The binder covers a surface of phosphoserine phosphatase 1 from Bacillota that combines an aromatic and aliphatic patch with polar, partly basic loops. Because the structures here are modeled and nothing is measured, every effect on binding is a prediction.

Target sequence: MIINLIRHGKTKGNSQKRYIGRTDEPLCEAGISELNNICYPPCDVLAVSPMKRCIMTADIIYPHMEMIICPELTEIDFGSFEGKNYIELSGNADYQKWIDSGGTLPFPGGEDLTSFKNRSIDGFMKLYSELPKNCKLSLIVHGGTIMSLMEHFSFPASSYYDNQCGNGHGFIVDFDGKNMRRTGEI

Starting binder: MKTRKEQKEQFLFLLKVYKSTGDDFDEFGLTEDEALDMVDELLDEVDYSNAIEILAVFVDRVKKKQQ

Computed backbone of the complex, before any changes:
Amino acid sequence: MIINLIRHGKTKGNSQKRYIGRTDEPLCEAGISELNNICYPPCDVLAVSPMKRCIMTADIIYPHMEMIICPELTEIDFGSFEGKNYIELSGNADYQKWIDSGGTLPFPGGEDLTSFKNRSIDGFMKLYSELPKNCKLSLIVHGGTIMSLMEHFSFPASSYYDNQCGNGHGFIVDFDGKNMRRTGEI
Amino acid sequence: MKTRKEQKEQFLFLLKVYKSTGDDFDEFGLTEDEALDMVDELLDEVDYSNAIEILAVFVDRVKKKQQ
């Protein structure tokens, strides 16, 4: 199956370097404009995270297509860090502990990384199991979601942050039910 | 108390997070080695208390060089 992994367009919080997970922001004006300047691959099936920013992105880049809503593919909940940037979090003891751990501690009042990765993998595999193997899927989700899927499925193997991409960007992969092979960039 | 090595490791982690939370992935046009060389210069000048401060000063200095 050919899969287009697409990170949603830019929100206001993204432009301010804020942690935006469960915070349900729409795209900002600049983010909408940037999507119109990118050439996206065609798809047979369109699936999205339920967050506003993902739905709005899908409506812009694949107008008039029906969307499959994937509730398990929402971004990680950053808990008490939601809506704040690294400057505003300066002097926050929990933020310093999280940095000291190399990002391995749970976000206070949020999601732990293992639970987030597992639900992202499970949500993706549920969607995949319901689709024809020869279809082209576009999946419009979040940076953390893409990094989790690529870390788990990528062949050759890659680490979490090796799969970073900008808002409105992403990867073209060939998925055989076990391995994702990166074949292009979006 | 953090060593210079630990501060640089935390800086690199924070830089990855900064790139992931923002949308301008290649905003600086620097390799990791170039960024760390600049951090070494910053640490030679001032004894910063944490990697968050180092990142803030790094971002400001790179943007001034691009003007």
């Amino acid at each position: 199956m050919i899969i287009n992994l697409i990170r949603h367009g830019k929100t206001k919080g993204n432009s301010q370097k804020r942690y935006i997970g469960r915070t349900d922001e729409p795209l900002c004006e600049a983010g909408i404009s940037e999507l119109n300047n990118i050439c996206y691959p065609p798809c047979d099936v369109l699936a999205v995270s339920p967050m506003k920013r993902c739905i709005m992105t899908a409506d812009i880049i694949y107008p008039h297509m029906e969307m499959i809503i994937c509730p398990e593919l929402t971004e990680i909940d950053f808990g008490s860090f939601e809506g704040k940037n690294y400057i505003e979090l300066s002097g926050n003891a929990d933020y310093q502990k999280w940095i000291d751990s190399g990002g391995t501690l749970p976000f206070p009042g949020g999601e732990d990384l293992t639970s987030f990765k597992n639900r992202s993998i499970d949500g993706f595999m549920k969607l995949y199991s319901e689709l024809p193997k020869n279809c082209k899927l576009s999946l419009i989700v979040h940076g953390g979601t893409i990094m989790s899927l690529m870390e788990h499925f990528s062949f050759p193997a890659s680490s979490y942050y090796d799969n970073q991409c900008g808002n409105g960007h992403g990867f073209i992969v060939d998925f055989d039910g076990k391995n994702m092979r990166r074949t292009g960039e979006i | 108390m953090k060593t210079r090595k630990e501060q640089k490791e935390q800086f690199l982690f924070l830089l990855k997070v900064y790139k992931s939370t923002g949308d301008d992935f290649d905003e600086f046009g620097l390799t990791e080695d170039e960024a760390l060389d600049m951090v070494d210069e910053l640490l030679d000048e001032v004894d910063y208390s944490n990697a968050i401060e180092i990142l803030a000063v790094f971002v400001d200095r790179v943007k001034k060089k691009q003007q």

The binder's first helix lies across the target's Tyr19, Trp98, Ile99 and Tyr161. The loop that follows forms salt bridges with target Lys10 and Lys17, and the third helix meets target Tyr86 and Tyr95. Mutations are always in the binder. Each mutant is built on and compared with the reference, the best design so far, which is initially the starting binder.

## Mutant 1: F25Y/I52F

F25Y/I52F is predicted to make the binder bind far worse. In the loop, Tyr25 keeps the contact with target Gln164 and adds Cys165. In the third helix, Phe52 trades target Tyr86 for Gln96 while staying against Ser90, Tyr95 and Ile99. The ring may be too bulky there, but either mutation could be responsible, and neither is kept.

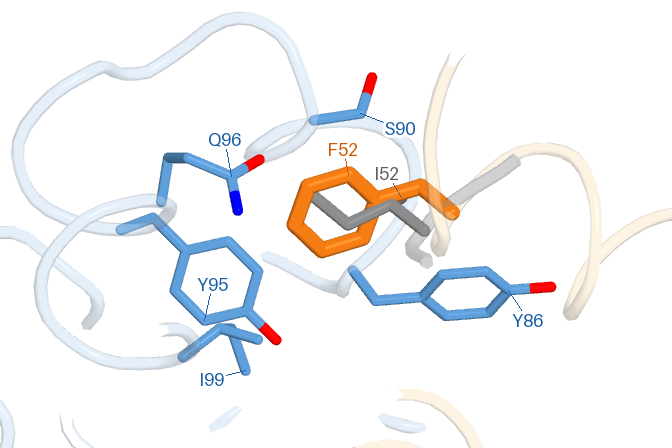
I52F near target Tyr86, Tyr95 and Ile99, with the old side chain gray, the new one orange and target residues blue. The close-ups each come from a single predicted structure, whose polar contacts are dashed; only those that persist from model to model count as bonds in the text.

## Mutant 2: T21L

If T21L is introduced, the predicted result is better binding. At the end of the first helix, threonine touches only target Tyr19. Leucine also reaches Lys17, and its backbone hydrogen-bonds to Asn14. The longer nonpolar side chain probably fills this space more completely. Binder Ser20 meanwhile exchanges its hydrogen bond to target Gln164 for contact with Tyr161. This mutant becomes the reference.

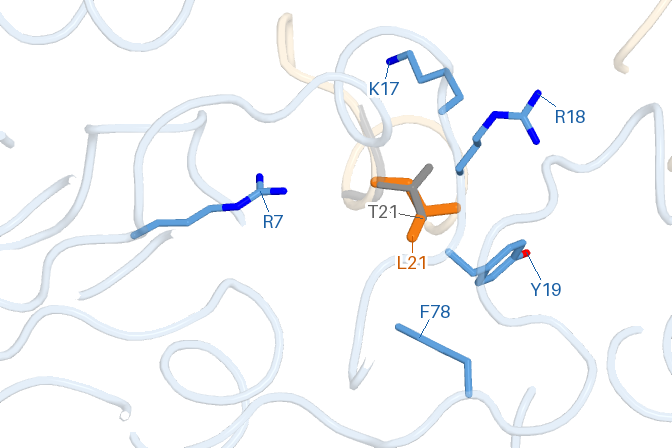
T21L among target Arg7, Lys17, Arg18, Tyr19 and Phe78.

## Mutant 3: K16R/I52P

Relative to the reference, K16R/I52P gives a better binder in the model. Arg16, in the first helix, repeats lysine's contact with target Tyr161 and its backbone hydrogen bond to Gln164. Pro52 gives up target Tyr86 but retains Ser90, Tyr95 and Ile99. The contacts do not explain the gain, although proline could steady the start of the third helix. Both mutations enter the reference.

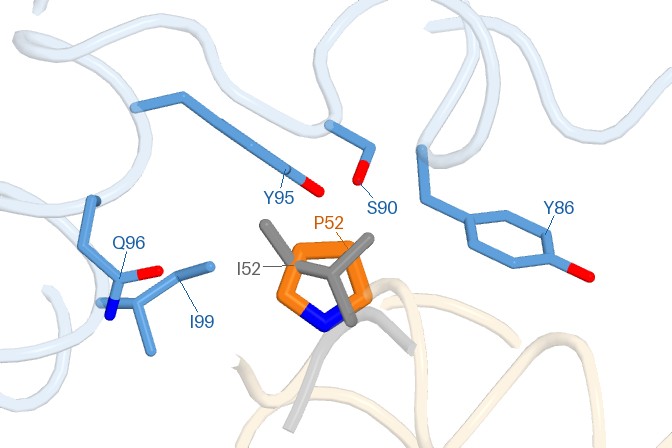
I52P beside target Tyr86, Ser90, Tyr95 and Ile99.

## Mutant 4: Q10S/Y18K

The predicted affinity of Q10S/Y18K decreases. Both positions are in the first helix. Ser10 still hydrogen-bonds to target Asp100 but no longer reaches Ile99. Lys18 stays against target Tyr86 and loses Lys17, whose salt bridge with binder Glu27 also disappears. Reduced packing or a positive charge near Lys17 could each contribute. The reference stands.

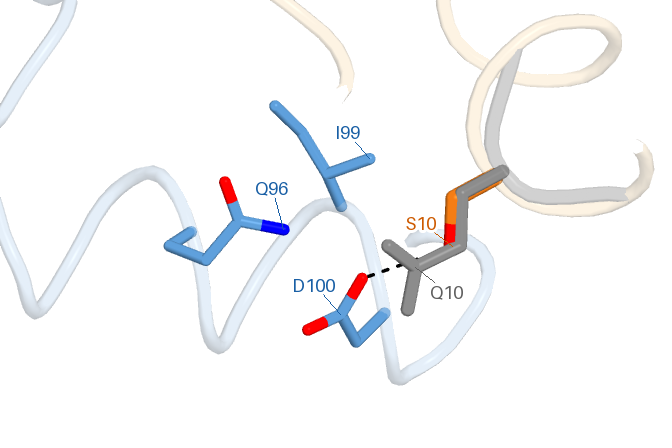
Q10S near target Gln96, Ile99 and Asp100.

## Mutant 5: E27S/A51G

With E27S/A51G in place, modeled binding falls. Serine at loop position 27 cannot replace glutamate's salt bridge with target Lys17. Position 51, in the third helix, only grazes the target either way, though glycine may loosen the helix. Backbone hydrogen bonds from binder Leu21 and Gly22 to target Arg7 also go. The causes cannot be separated, and the pair is dropped.

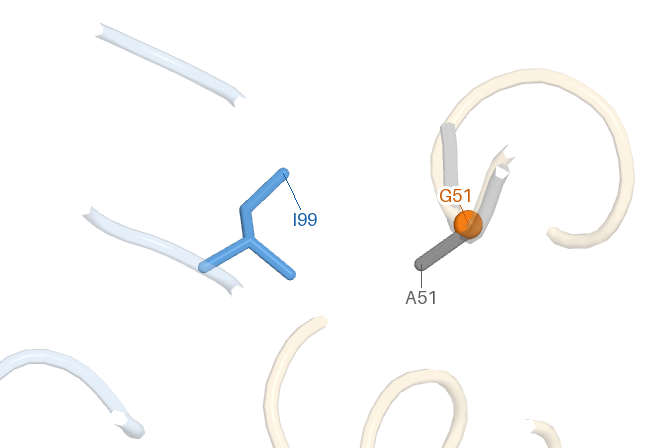
A51G next to target Ile99.

## Mutant 6: D47E

D47E makes essentially no difference to predicted binding. Neither acid at this loop position holds a lasting contact with the target, so the extra length presumably has nothing to act on. Asp47 stays.

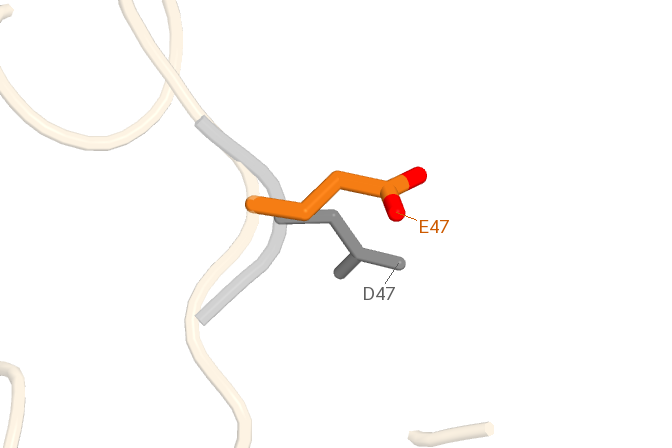
D47E, with no target residue close enough to draw.

## Mutant 7: L21Y

If L21Y is introduced, binding is expected to suffer. In the current reference, Leu21 rests against target Lys17, Arg18 and Tyr19, with backbone hydrogen bonds to Arg7 and Asn14. Tyrosine keeps only the Arg7 bond and turns toward Ile76, Phe78, Gly144, Met147 and Tyr160, hydrogen-bonding to the last. These new partners apparently do not repay the loss of leucine's fit, so Leu21 remains.

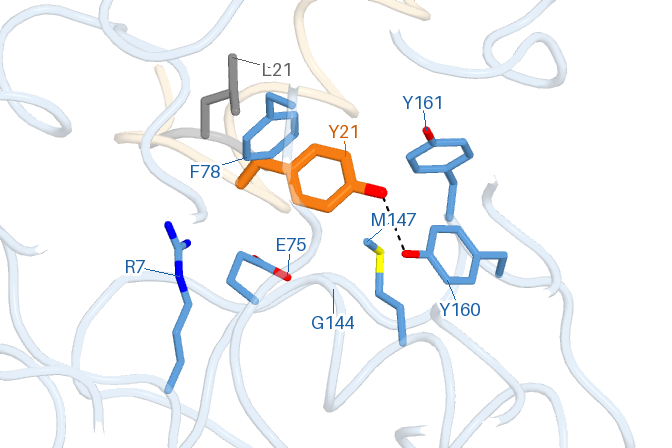
L21Y with target Arg7, Phe78, Met147 and Tyr160.

## Mutant 8: D24E/P52L

D24E/P52L makes a poorer predicted binder than the reference. Loop residue 24 loses a marginal contact with target Lys17. Leu52 reaches target Tyr86 in place of Ser90 and keeps Tyr95 and Ile99, while binder Gly22 loses its backbone bond to Arg7. Losing proline's compact shape may matter, but its effect is not isolated. Neither mutation is kept.

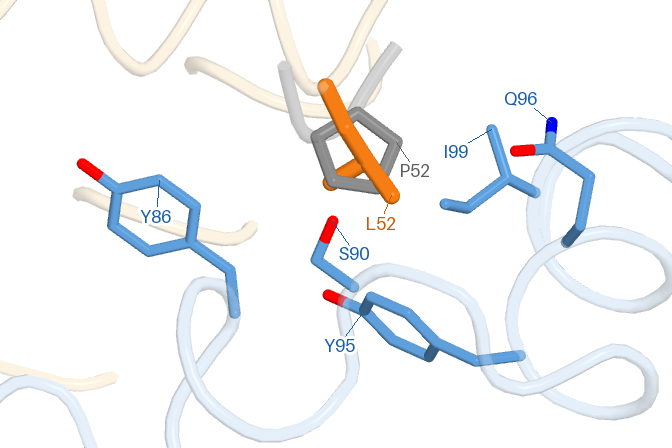
P52L against target Tyr86, Ser90, Tyr95 and Ile99.

## Mutant 9: K19L

The K19L mutant maintains its computed affinity. Lysine and leucine at this first-helix position both just brush target Gln164, which suggests that neither charge nor hydrophobicity counts for much here. The reference keeps Lys19.

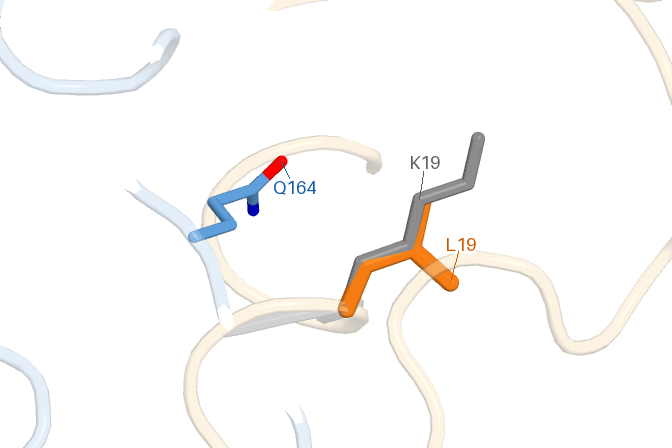
K19L near target Gln164.

## Mutant 10: L55H/A56M

With L55H/A56M in place, predicted binding drops. In the third helix, His55 still contacts target Tyr86, and Met56 extends onto Tyr86 and Ile87, where alanine hardly reached. Binder Tyr18 shifts from target Lys17 to a hydrogen bond with Tyr95. Polar histidine may suit the Tyr86 ring less well than leucine, or methionine may crowd it. Both are discarded.

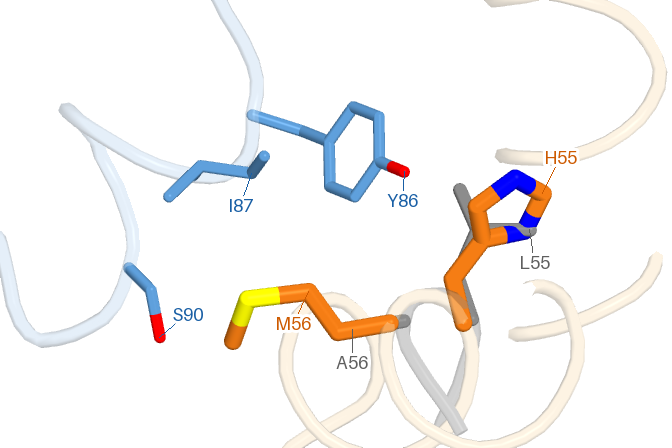
L55H/A56M beside target Tyr86, Ile87 and Ser90.

## Mutant 11: F13R

F13R makes the binder bind worse in the model. From the first helix, Phe13 covers target Trp98, Gly102 and Gly103, whereas arginine retains only Gly102. Glycines leave a flat surface that a ring can lie against, and a flexible, charged side chain is probably a poor substitute. Phe13 is retained.

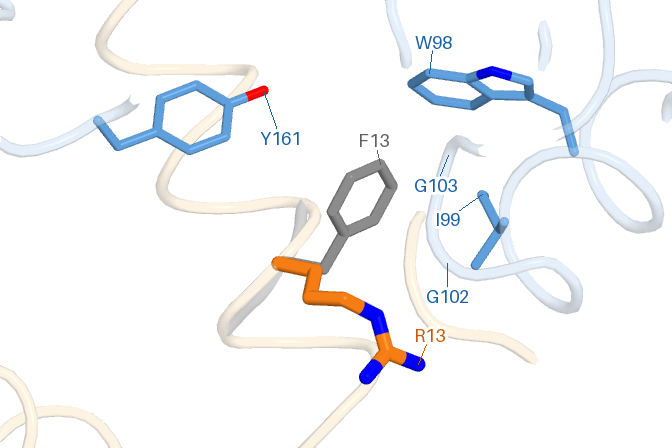
F13R over target Trp98, Gly102 and Gly103.

## Mutant 12: S20M

If S20M is introduced, no real change in binding is predicted. This first-helix residue keeps its backbone hydrogen bond to target Arg7, while its side chain moves from Tyr161 and Gln164 to Met147. Binder Leu21 loses its own Arg7 bond. Gains and losses may cancel, and Ser20 stays.

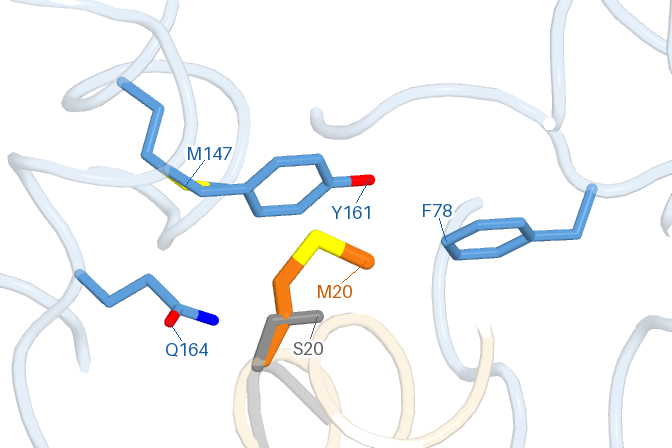
S20M among target Phe78, Met147, Tyr161 and Gln164.

## Mutant 13: S20H/F25L

S20H/F25L is modeled as about equivalent to the reference. His20 keeps the backbone bond to target Arg7 and contacts Gly143 and Met147 in place of Tyr161 and Gln164. Leu25 touches target Gln164 as well as Cys165, phenylalanine's partner in the reference. Both positions seem tolerant, unless their effects offset each other. The reference is unchanged.

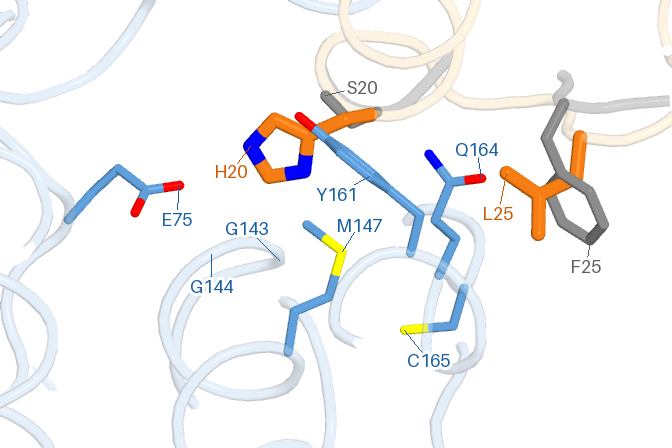
S20H/F25L with target Gly143, Met147, Gln164 and Cys165.

## Mutant 14: L21W

The computed affinity of L21W decreases. Tryptophan keeps leucine's contacts with target Lys17, Arg18 and Tyr19 and hydrogen-bonds to the Arg18 backbone. However, its own backbone bonds to Arg7 and Asn14 are gone, as is binder Gly22's bond to Arg7. As with tyrosine, a large ring seems to disturb the seating of the helix end. Leu21 stays.

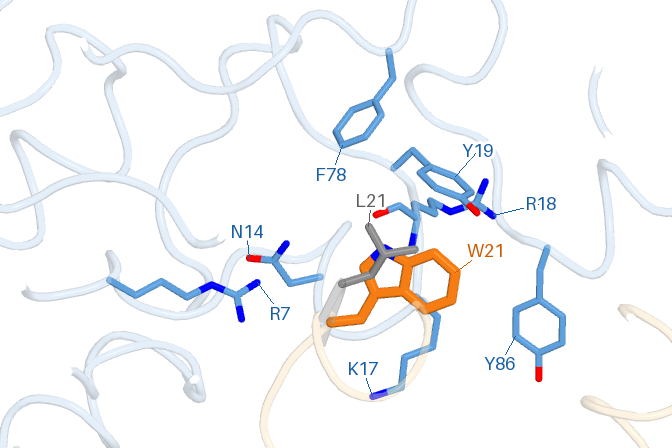
L21W among target Arg7, Asn14, Lys17, Arg18 and Tyr19.

## Mutant 15: L21T/P52I

With L21T/P52I in place, expected binding falls. Both mutations restore starting residues. Thr21 again touches only target Tyr19, and Ile52 regains Tyr86. The result agrees with the earlier advantage of leucine over threonine, though it does not apportion the loss. The reversions are dropped.

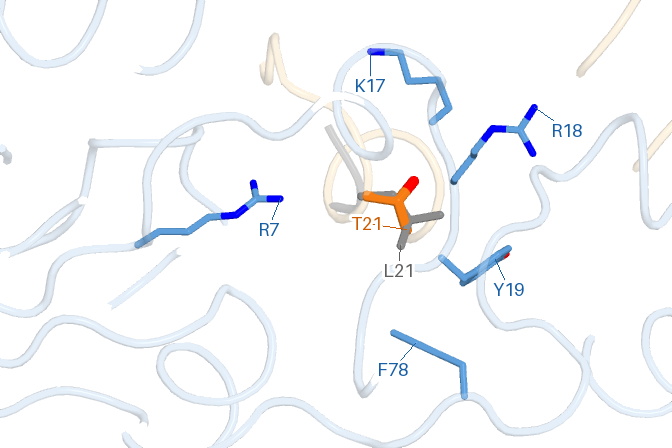
L21T near target Arg7, Lys17, Arg18 and Tyr19.

## Mutant 16: R16K

R16K leaves predicted binding about the same. Lysine keeps the contact with target Tyr161, although the backbone bond to Gln164 is lost. Since this mutant still has Pro52, it points to I52P as the main source of the gain from K16R/I52P. Arg16 remains in the reference.

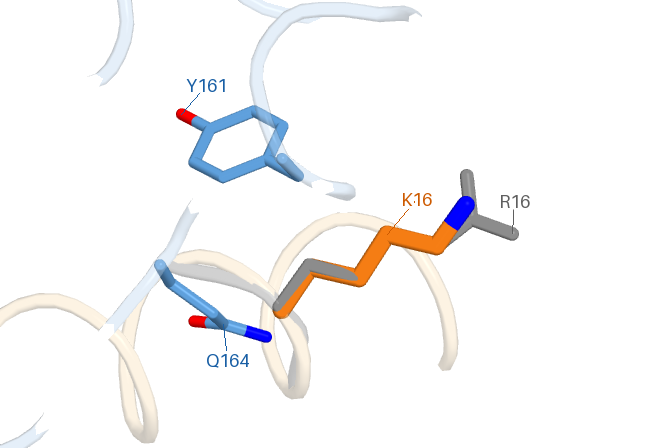
R16K beside target Tyr161 and Gln164.

## Mutant 17: L55R

If L55R is introduced, the prediction is severely impaired binding. Leucine sits against target Tyr86, which arginine scarcely reaches, and binder Tyr18 loses its contact with target Lys17. Together with the His55 mutant, this suggests that the Tyr86 ring prefers a nonpolar neighbor. Leu55 is kept.

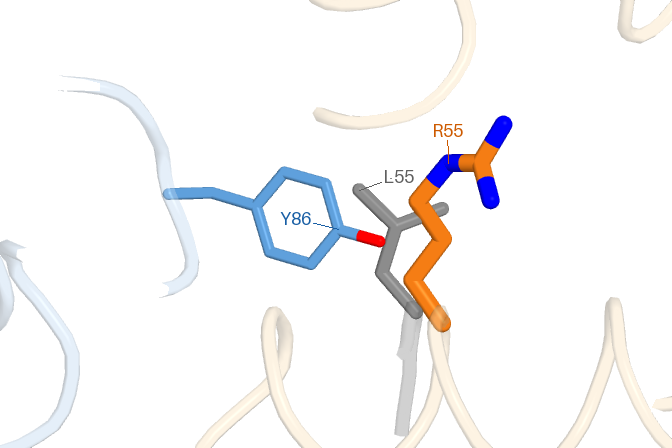
L55R next to target Tyr86.

## Mutant 18: F25P

Relative to the reference, F25P gives a better predicted binder. Proline contacts target Gln164 as well as Cys165. Binder Asp23 gains a backbone-to-backbone hydrogen bond with target Asn167, and binder Ser20 exchanges packing against Tyr161 and Gln164 for a hydrogen bond to Gln164. Tyrosine and leucine also reach both Gln164 and Cys165, so the benefit more likely comes from proline restraining the loop. F25P is carried forward.

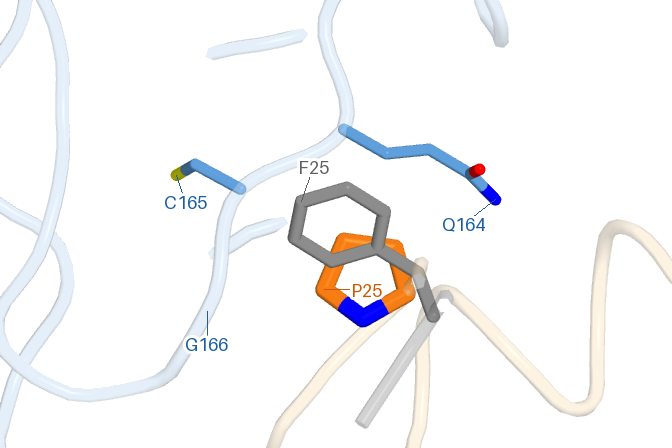
F25P against target Gln164, Cys165 and Gly166.

## The resulting design

The best design overall is K16R/T21L/F25P/I52P. It is predicted to bind far better than the starting binder, and its interface is modeled with confidence.

Final binder: MKTRKEQKEQFLFLLRVYKSLGDDPDEFGLTEDEALDMVDELLDEVDYSNAPEILAVFVDRVKKKQQ

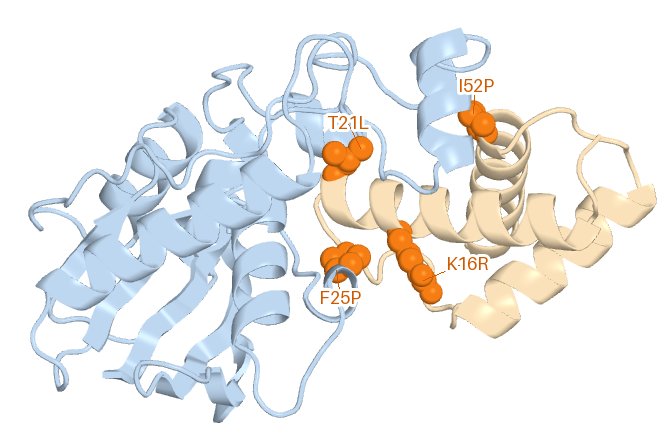
The final complex, with the target pale blue, the binder pale orange and side chains that differ from the start as orange spheres.

## What this target wants

The predictions favor well-fitted nonpolar side chains: an aromatic ring at binder position 13 over target Trp98 and the neighboring glycines, leucine at 21 against target Lys17, Arg18 and Tyr19, and leucine at 55 against target Tyr86. They favor proline at 25, beside target Gln164 and Cys165, and, by less direct evidence, at 52, beside target Tyr95 and Ile99.

Binder Gln10, Tyr18 and Glu27 are worth preserving, though each is tested only in a double mutant. Binder Asp23's salt bridges with target Lys10 and Lys17, and the backbone bonds from binder residues 20 to 22 to target Arg7, also feature in the final interface. Positions 16, 19, 20 and 47 tolerate the substitutions tried.

The models argue against arginine at 13 or 55, and against threonine or a large aromatic at 21. Added contacts alone are a poor guide to predicted affinity on this surface.